User: The target is the peptidase M15A C-terminal domain-containing protein from Simonsiella muelleri, and the binder is a 71-residue minibinder.

Target sequence: MTEEVKQEWADENIVNVYVDDISEEAKVPPEAQEPPKPLPKPVDLITPNFALSEFTKSDTANRLGLKNIPNNQERANIKRVAEWLEKLRELLAEKHGRVIPIRITSGFRSAEVNKRVGGRPNSAHRYGLATDIQAVGLSIKQLTYDIYEFIEAGKLPRPDQLIREMPKGGGQWVHVGLSHGQPRGQYMVYEVIAATGRNGYKTVGAFKNPELA

Starting binder: SDEFERRVDYYSDQLDDTMSRLMAARGRGDAAAARRLEREFDRLSEEYDEFMERNPEDAARYAAAGAGRRW

Backbone model:
């Protein structure tokens, strides 16, 4: 099977299998990122700290000439995600004693964008119900644990999915998917699977405090 | 291969239609319809996962192309 990927897409699909729709700046480890400088208030704010454009930004769409425009229902879902992120932003500031900026590395994906990044047809990103995030100055392990802790304490609404994504050969982020109905509260990791040497998803029962190593 | 991709597109279309109808039911306050549509969306998601499981060679080619693997 050494030539199974001779498709015209093969090498470009390996780049596309790298598959997150995040900017090159988001590939800097989040704990090494500097706080952003103040900028003029965007005209498209949907909550106090989040603009619609932060959820619809797509490097994949730009490179491929695809539209990434949410409809009215998808915009309402994006606002639910933004409101959830506002609560997270407040809780992180309380815990860490400072404002911790949240970067959205991927948000809404139109059907074609989702297909081209290798997303599942049932991905919550397709409907504006998911966000991939970093928190400036916090490691992904710390951000994931903080979210988990807030959910289990009843301080942050339970999402459908919380995934710590630290794939080999890619960026790092936390995926949060809100439910279209009853949230499952599924906790997962995406990382190298020791048995195969390849990235894979695993369900976990909890996230551990990274400070208690 | 063309049949496999048409089935993937079918599931994508059905999931989108179900979500649109779910949002419409919520917009009019029809909680019973919303609950039925939530279950229908979950059922379609399960059917997609089973379809991928039943077609492992095509699913592997699809995954190697980057399609359908990530959340």
């Amino acid at each position: 099977m050494t030539e199974e990927v001779k498709q015209e897409w093969a090498d470009e699909n390996i780049v596309n299998v790298y598959v997150d729709d995040i900017s090159e700046e988001a590939k800097v480890p989040p704990e090494a990122q500097e706080p952003p400088k103040p900028l003029p208030k965007p005209v498209d704010l949907i909550t106090p700290n989040f603009a619609l454009s932060e959820f619809t930004k797509s490097d994949t769409a730009n490179r491929l000439g695809l539209k990434n425009i949410p409809n009215n229902q998808e915009r309402a879902n994006i606002k639910r995600v933004a409101e959830w992120l506002e609560k997270l932003r407040e809780l992180l500031a309380e815990k860490h004693g400072r404002v911790i900026p949240i970067r959205i590395t991927s948000g809404f994906r139109s059907a074609e964008v989702n297909k081209r990044v290798g997303g599942r047809p049932n991905s919550a990103h397709r409907y504006g119900l998911a966000t991939d995030i970093q928190a400036v100055g916090l490691s992904i392990k710390q951000l994931t644990y903080d979210i988990y802790e807030f959910i289990e304490a009843g301080k942050l609404p339970r999402p459908d999915q919380l995934i710590r994504e630290m794939p080999k050969g890619g960026g790092q982020w936390v995926h949060v998917g809100l439910s279209h109905g009853q949230p499952r509260g599924q906790y997962m990791v995406y990382e190298v699977i020791a048995a195969t040497g390849r990235n894979g998803y695993k369900t976990v029962g909890a996230f551990k405090n990274p400070e208690l190593a | 291969s063309d049949e496999f991709e048409r089935r993937v597109d079918y599931y994508s279309d059905q999931l989108d239609d179900t979500m649109s109808r779910l949002m419409a039911a919520r917009g009019r306050g029809d909680a019973a319809a919303a609950r039925r549509l939530e279950r229908e969306f979950d059922r379609l998601s399960e059917e997609y996962d089973e379809f991928m499981e039943r077609n492992p060679e095509d699913a592997a080619r699809y995954a190697a192309a980057g399609a359908g693997r990530r959340w």

What is the site like?

Advisor: It combines a glycine-rich loop, several basic side chains, and neighboring aromatic and polar residues. The binder meets it with three helices and a tail. All structures and binding effects here come from computation rather than measurement. Each trial is compared with the baseline, the best design so far.

User: Could Val8→Ala with Asp16→Met weaken the interaction?

Advisor: Yes, it likely weakens it greatly, so the start remains the baseline. Binder Val8 only grazes target Pro121, while binder Asp16 forms a salt bridge with target Arg126 and a hydrogen bond to target Tyr127. The variant cannot be placed reliably, leaving the cause unclear.

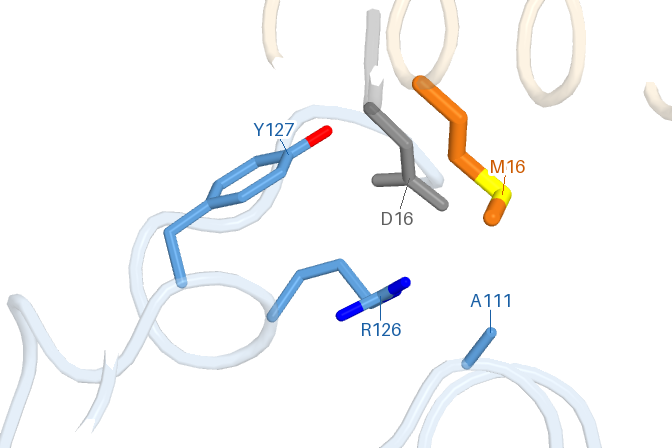
Asp16→Met near target Ala111, Arg126 and Tyr127, with the old side chain gray, the new one orange and target residues blue. Dashes in these pictures mark polar contacts in a single prediction; the text counts only contacts that most of the models share.

User: Is Phe41→Val with Arg69→Lys expected to enhance or reduce affinity?

Advisor: It is expected to reduce it. Binder Phe41 rests against target Tyr127 and His180, and binder Arg69 pairs its backbone with that of target Gly118. Valine may be too small to replace the ring, but the new pose is uncertain and neither substitution is isolated.

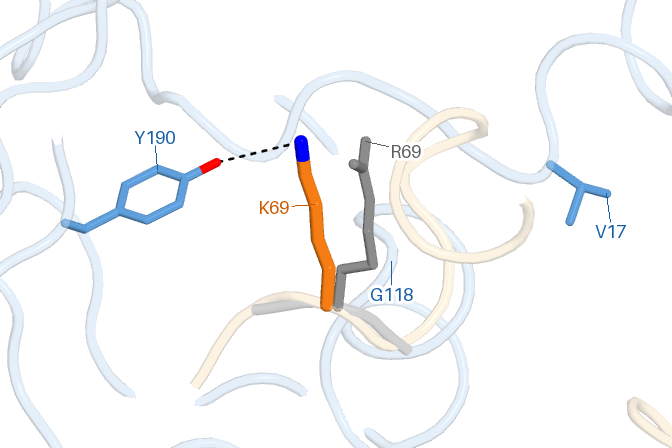
Arg69→Lys with target Val17, Gly118 and Tyr190.

User: Does Asp16→Arg with Trp71→Arg improve or worsen binding?

Advisor: It worsens predicted binding. The binder gives up both the acid facing target Arg126 and a large ring lying against target Arg120, Asn122, Gln161, Ile163 and Tyr201. Without a trustworthy pose, the new contacts are unknown.

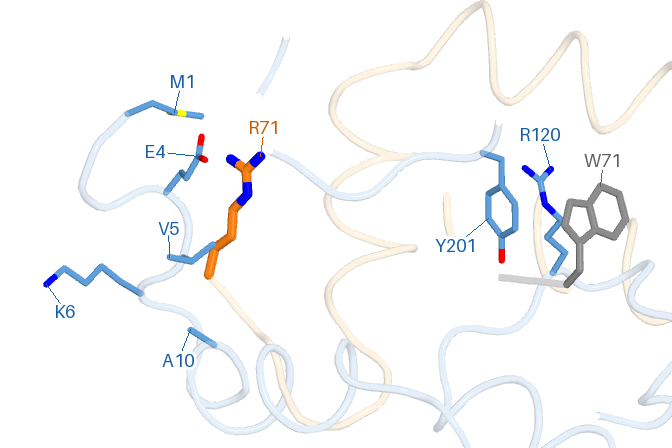
Trp71→Arg, overlaid on the earlier pose, with target residues including Arg120 and Tyr201.

User: Could Gly66→Lys with Arg70→Val boost binding?

Advisor: No, it likely reduces it. Both original binder residues make backbone hydrogen bonds to target Gly118. Losing flexible glycine or adding branched valine might disturb that geometry, though the variant has no dependable pose to show it.

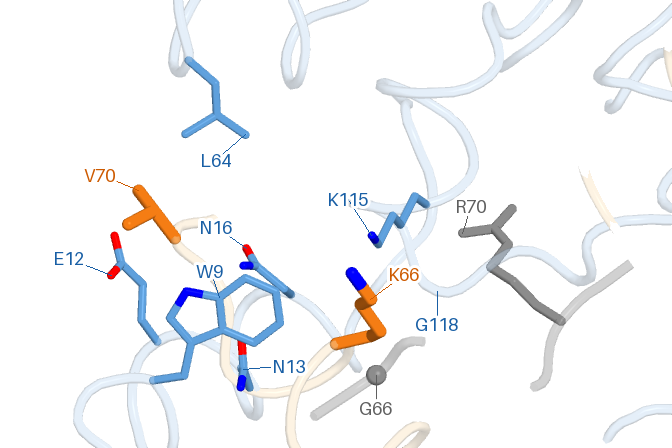
Gly66→Lys and Arg70→Val, overlaid on the earlier pose, with target residues including Lys115 and Gly118.

User: Could Asp42→Ser weaken the interaction?

Advisor: Unlikely; it should stay similar, and the baseline is unchanged. Binder Asp42 hydrogen-bonds to target His180, which serine hardly reaches. Elsewhere, a backbone bond to target Gly118 goes, while new hydrogen bonds to target Asn122 may compensate.

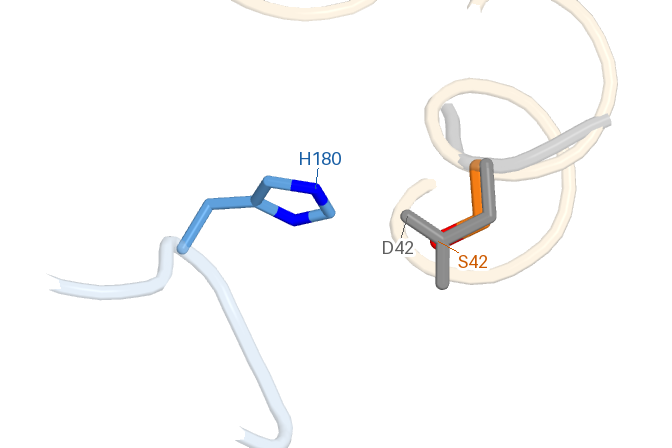
Asp42→Ser beside target His180.

User: Is Met23→Trp expected to raise or lower affinity?

Advisor: It is expected to raise it greatly, and becomes the baseline. Methionine touches target Gln73, whereas the broader tryptophan also reaches target Asn77. The pose shifts, and binder Ser45 and Asp49 gain hydrogen bonds to target Asn122, so the benefit may partly reflect repositioning.

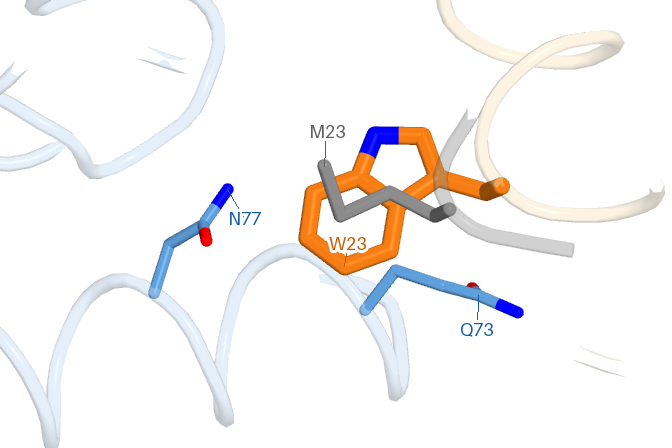
Met23→Trp with target Gln73 and Asn77.

User: Can you tell me whether Ala65→Arg improves or worsens binding?

Advisor: It improves predicted binding and is carried forward. Alanine only brushes target Ile14. In a shifted pose, arginine hydrogen-bonds to the backbone of target Lys115 and lies along target Arg116, Val117 and Gly118. Its length and polar tip plausibly supply contacts that alanine cannot.

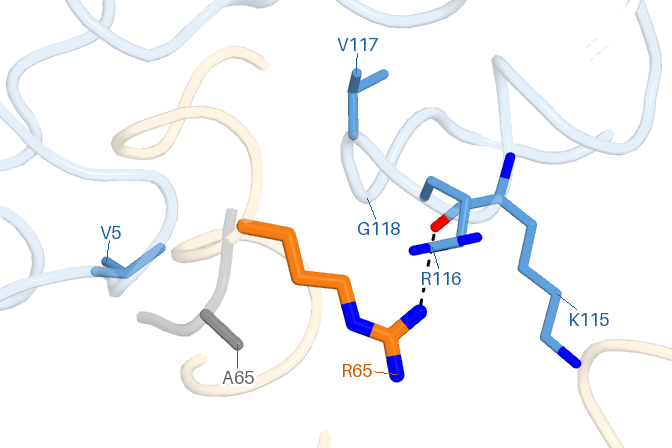
Ala65→Arg, with the old binder overlaid on the new pose, near target Lys115, Arg116, Val117 and Gly118.

User: Could Ser12→Trp with Asp42→His boost affinity?

Advisor: No, it likely reduces it sharply. Serine touches target Pro121; tryptophan adds target Lys115, Arg120 and Arg126. However, the binder moves, its Asp16 loses the bond to target Tyr127, and histidine fails to keep aspartate's bond to target His180. Bulk at binder position 12 may displace the helix, but this trial cannot separate the substitutions.

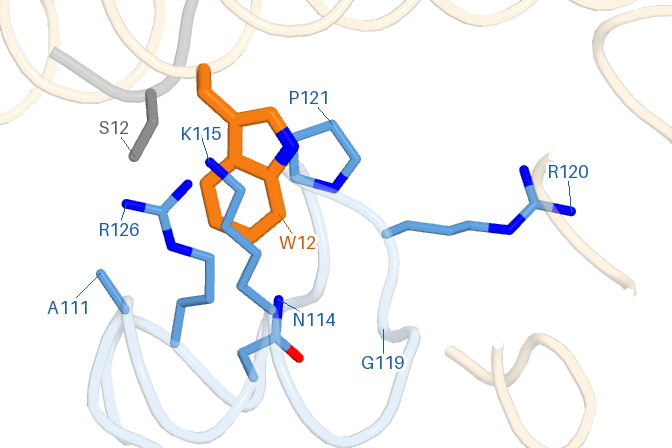
Ser12→Trp among target Lys115, Arg120, Pro121 and Arg126.

User: Could Leu15→Trp with Ala63→Glu weaken the interaction?

Advisor: Unlikely; it should strengthen it, and both join the baseline. Tryptophan contacts target Pro121 and Asn122 as leucine does. Alanine skims target Val117 and Gly118, while glutamate finds no consistent partner. With some contacts lost elsewhere, the gain is unexplained.

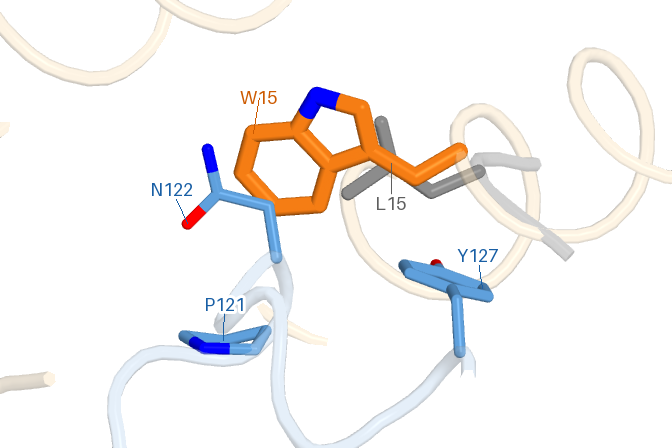
Leu15→Trp with target Pro121, Asn122 and Tyr127.

User: Is Glu38→Leu with Arg65→Met expected to enhance or reduce affinity?

Advisor: It is expected to reduce it. Leucine keeps glutamate's contacts with target His180 and Gly181. In this baseline, binder Arg65 leans on target Tyr18 and hydrogen-bonds to it. Methionine retains only the packing, which may contribute to the decline.

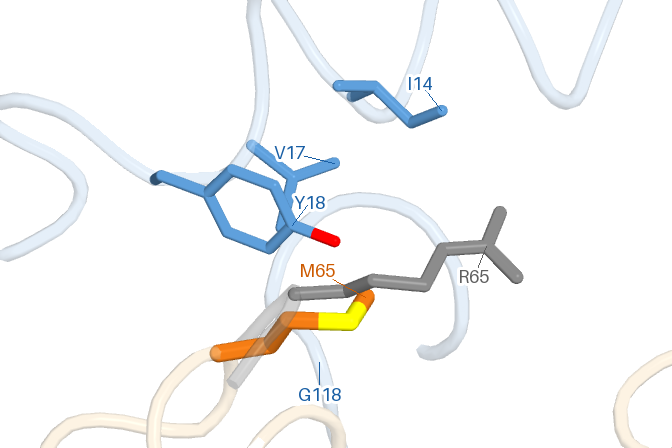
Arg65→Met with target Ile14, Val17, Tyr18 and Gly118.

User: Does Asp49→Ser improve or worsen binding?

Advisor: It worsens predicted binding substantially. Binder Asp49 forms a salt bridge with target Arg120, which the short, neutral serine scarcely touches. Losing that charge pair is the likely cause.

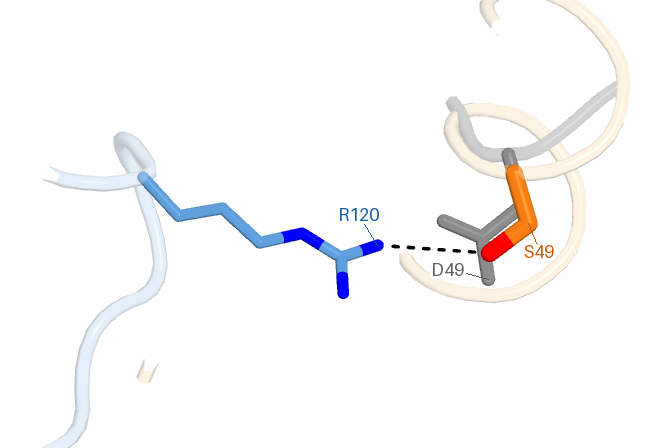
Asp49→Ser beside target Arg120.

User: Could Asp49→Glu boost binding?

Advisor: No, it likely reduces it sharply too. The salt bridge to target Arg120 survives, so charge alone seems insufficient. Binder Phe41 loses contact with target Asn122, suggesting that the longer acid alters the fit nearby.

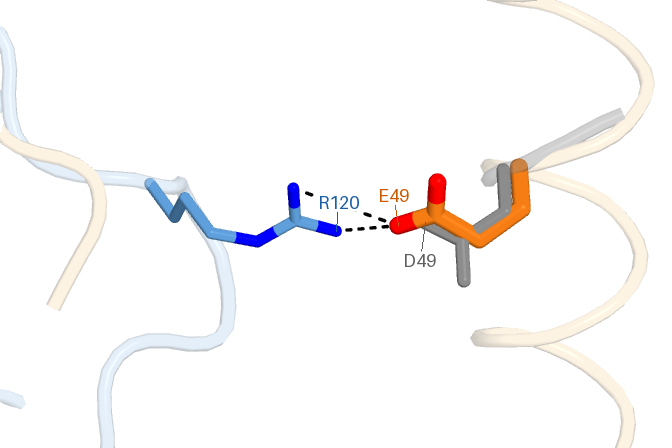
Asp49→Glu beside target Arg120.

User: Could Tyr48→Met weaken the interaction?

Advisor: Yes, it likely does. Both side chains meet target Arg120 and Pro121, but a flat, rigid ring may support that loop better than a flexible chain. Binder Trp71 also loses contact with target Arg120.

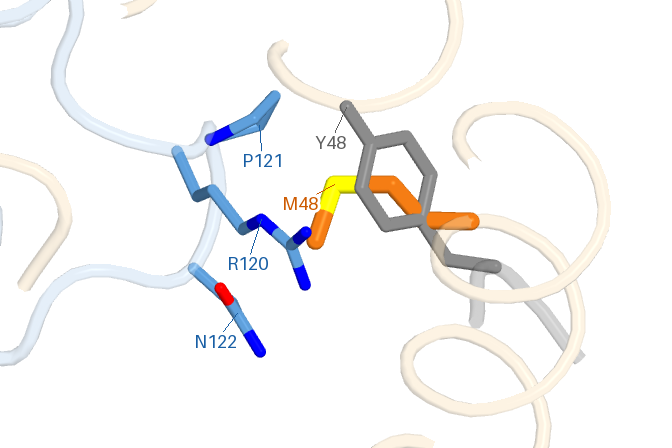
Tyr48→Met with target Arg120, Pro121 and Asn122.

User: Is Trp23→Met with Arg65→Ala expected to raise or lower affinity?

Advisor: It is expected to lower it greatly. Methionine still touches target Gln73 and alanine still touches target Tyr18, but the hydrogen bond to that tyrosine disappears. In the tail, binder Arg69 trades a salt bridge with target Asp132 for one with target Asp20. Either reversal could be responsible on this trial alone.

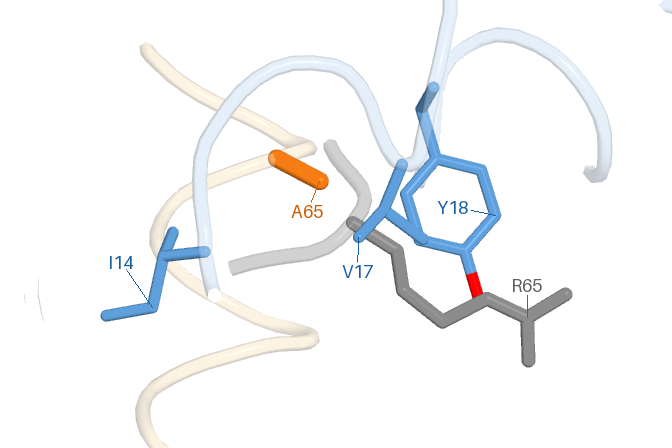
Arg65→Ala with target Ile14, Val17 and Tyr18.

User: Can you tell me whether Ser20→Thr with Arg65→Leu improves or worsens binding?

Advisor: It worsens predicted binding. Serine and threonine both merely graze target Gln73. Leucine loses arginine's hold on target Tyr18 and only brushes target Ile14, making it the likelier, though unproven, cause.

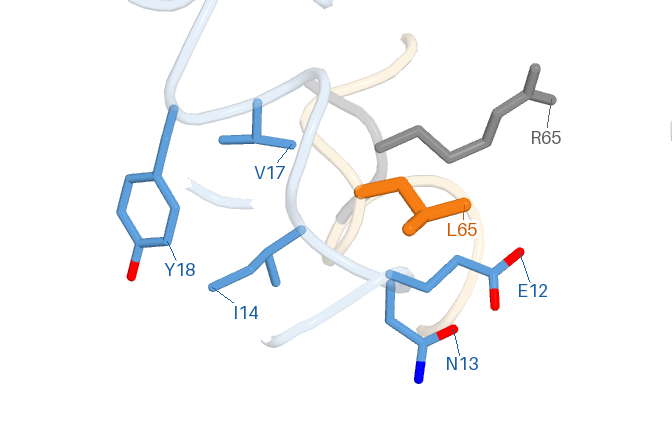
Arg65→Leu with target Ile14, Val17 and Tyr18.

User: Could Trp23→Met alone boost binding?

Advisor: No, binding likely stays level, and tryptophan remains. Both residues contact target Gln73, so tryptophan's earlier advantage seems to depend on context. This also points to Arg65→Ala as the damaging part of the double reversal.

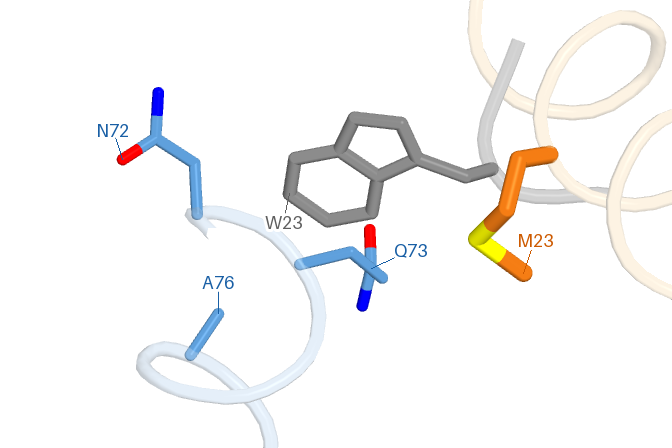
Trp23→Met with target Asn72, Gln73 and Ala76.

User: Could Trp15→Asn with Asp16→Arg weaken the interaction?

Advisor: Unlikely; it should strengthen it, and both are kept. Asparagine preserves the contacts with target Pro121 and Asn122. Arginine loses aspartate's bonds to target Arg126 and Tyr127 and brings like charges together, which is normally unfavorable. New contacts may outweigh this: binder Tyr11 meets target Pro121, binder Ser12 hydrogen-bonds to target Arg126, and binder Trp23 reaches target His180. Neither substitution can be credited alone.

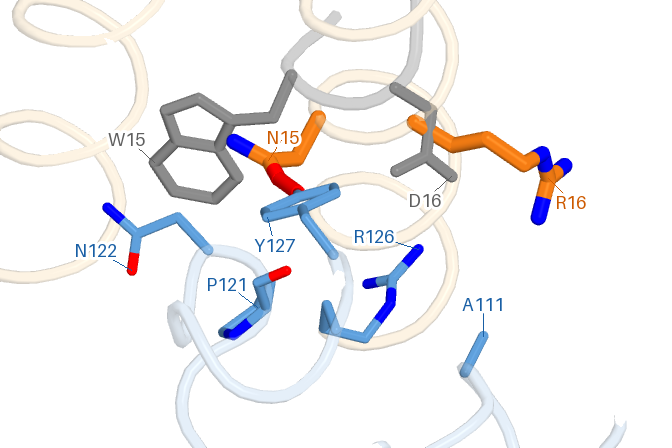
Trp15→Asn and Asp16→Arg with target Pro121, Asn122, Arg126 and Tyr127.

User: Which design is best overall?

Advisor: That last variant, which is predicted to bind far better than the start and has a confidently modelled interface. It carries Leu15→Asn, Asp16→Arg, Met23→Trp, Ala63→Glu and Ala65→Arg.

Final binder: SDEFERRVDYYSDQNRDTMSRLWAARGRGDAAAARRLEREFDRLSEEYDEFMERNPEDAARYEARGAGRRW

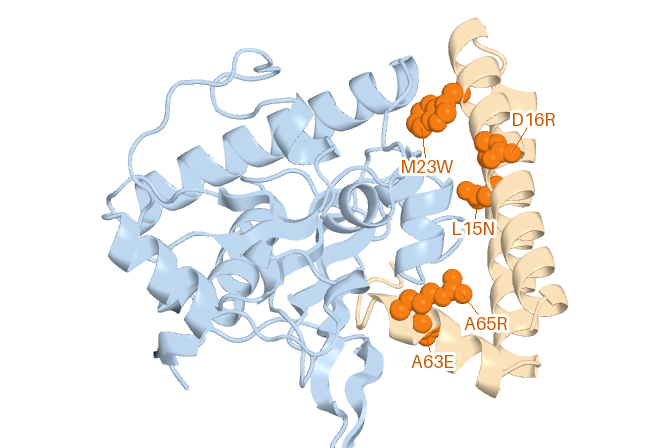
The final complex, with the target pale blue, the binder pale orange and side chains that differ from the start as orange spheres.

User: What does this target want from a binder?

Advisor: The predictions favor a close fit around target Arg120 and Pro121, using aspartate at binder position 49 and tyrosine's ring at 48. At binder position 65 they favor arginine, which offers both reach and hydrogen bonding. Tryptophan at 23 helps greatly in one setting and is neutral in another. Binder Phe41 and Trp71, along with the tail's backbone contacts, look worth keeping, although that evidence comes from paired substitutions with uncertain poses.

Binder position 15 accepts quite different side chains, 42 tolerates serine, and 16 need not be acidic, at least alongside Asn15. The predictions disfavor serine or glutamate at 49, methionine at 48, nonpolar replacements at 65 and, more tentatively, bulk at 12.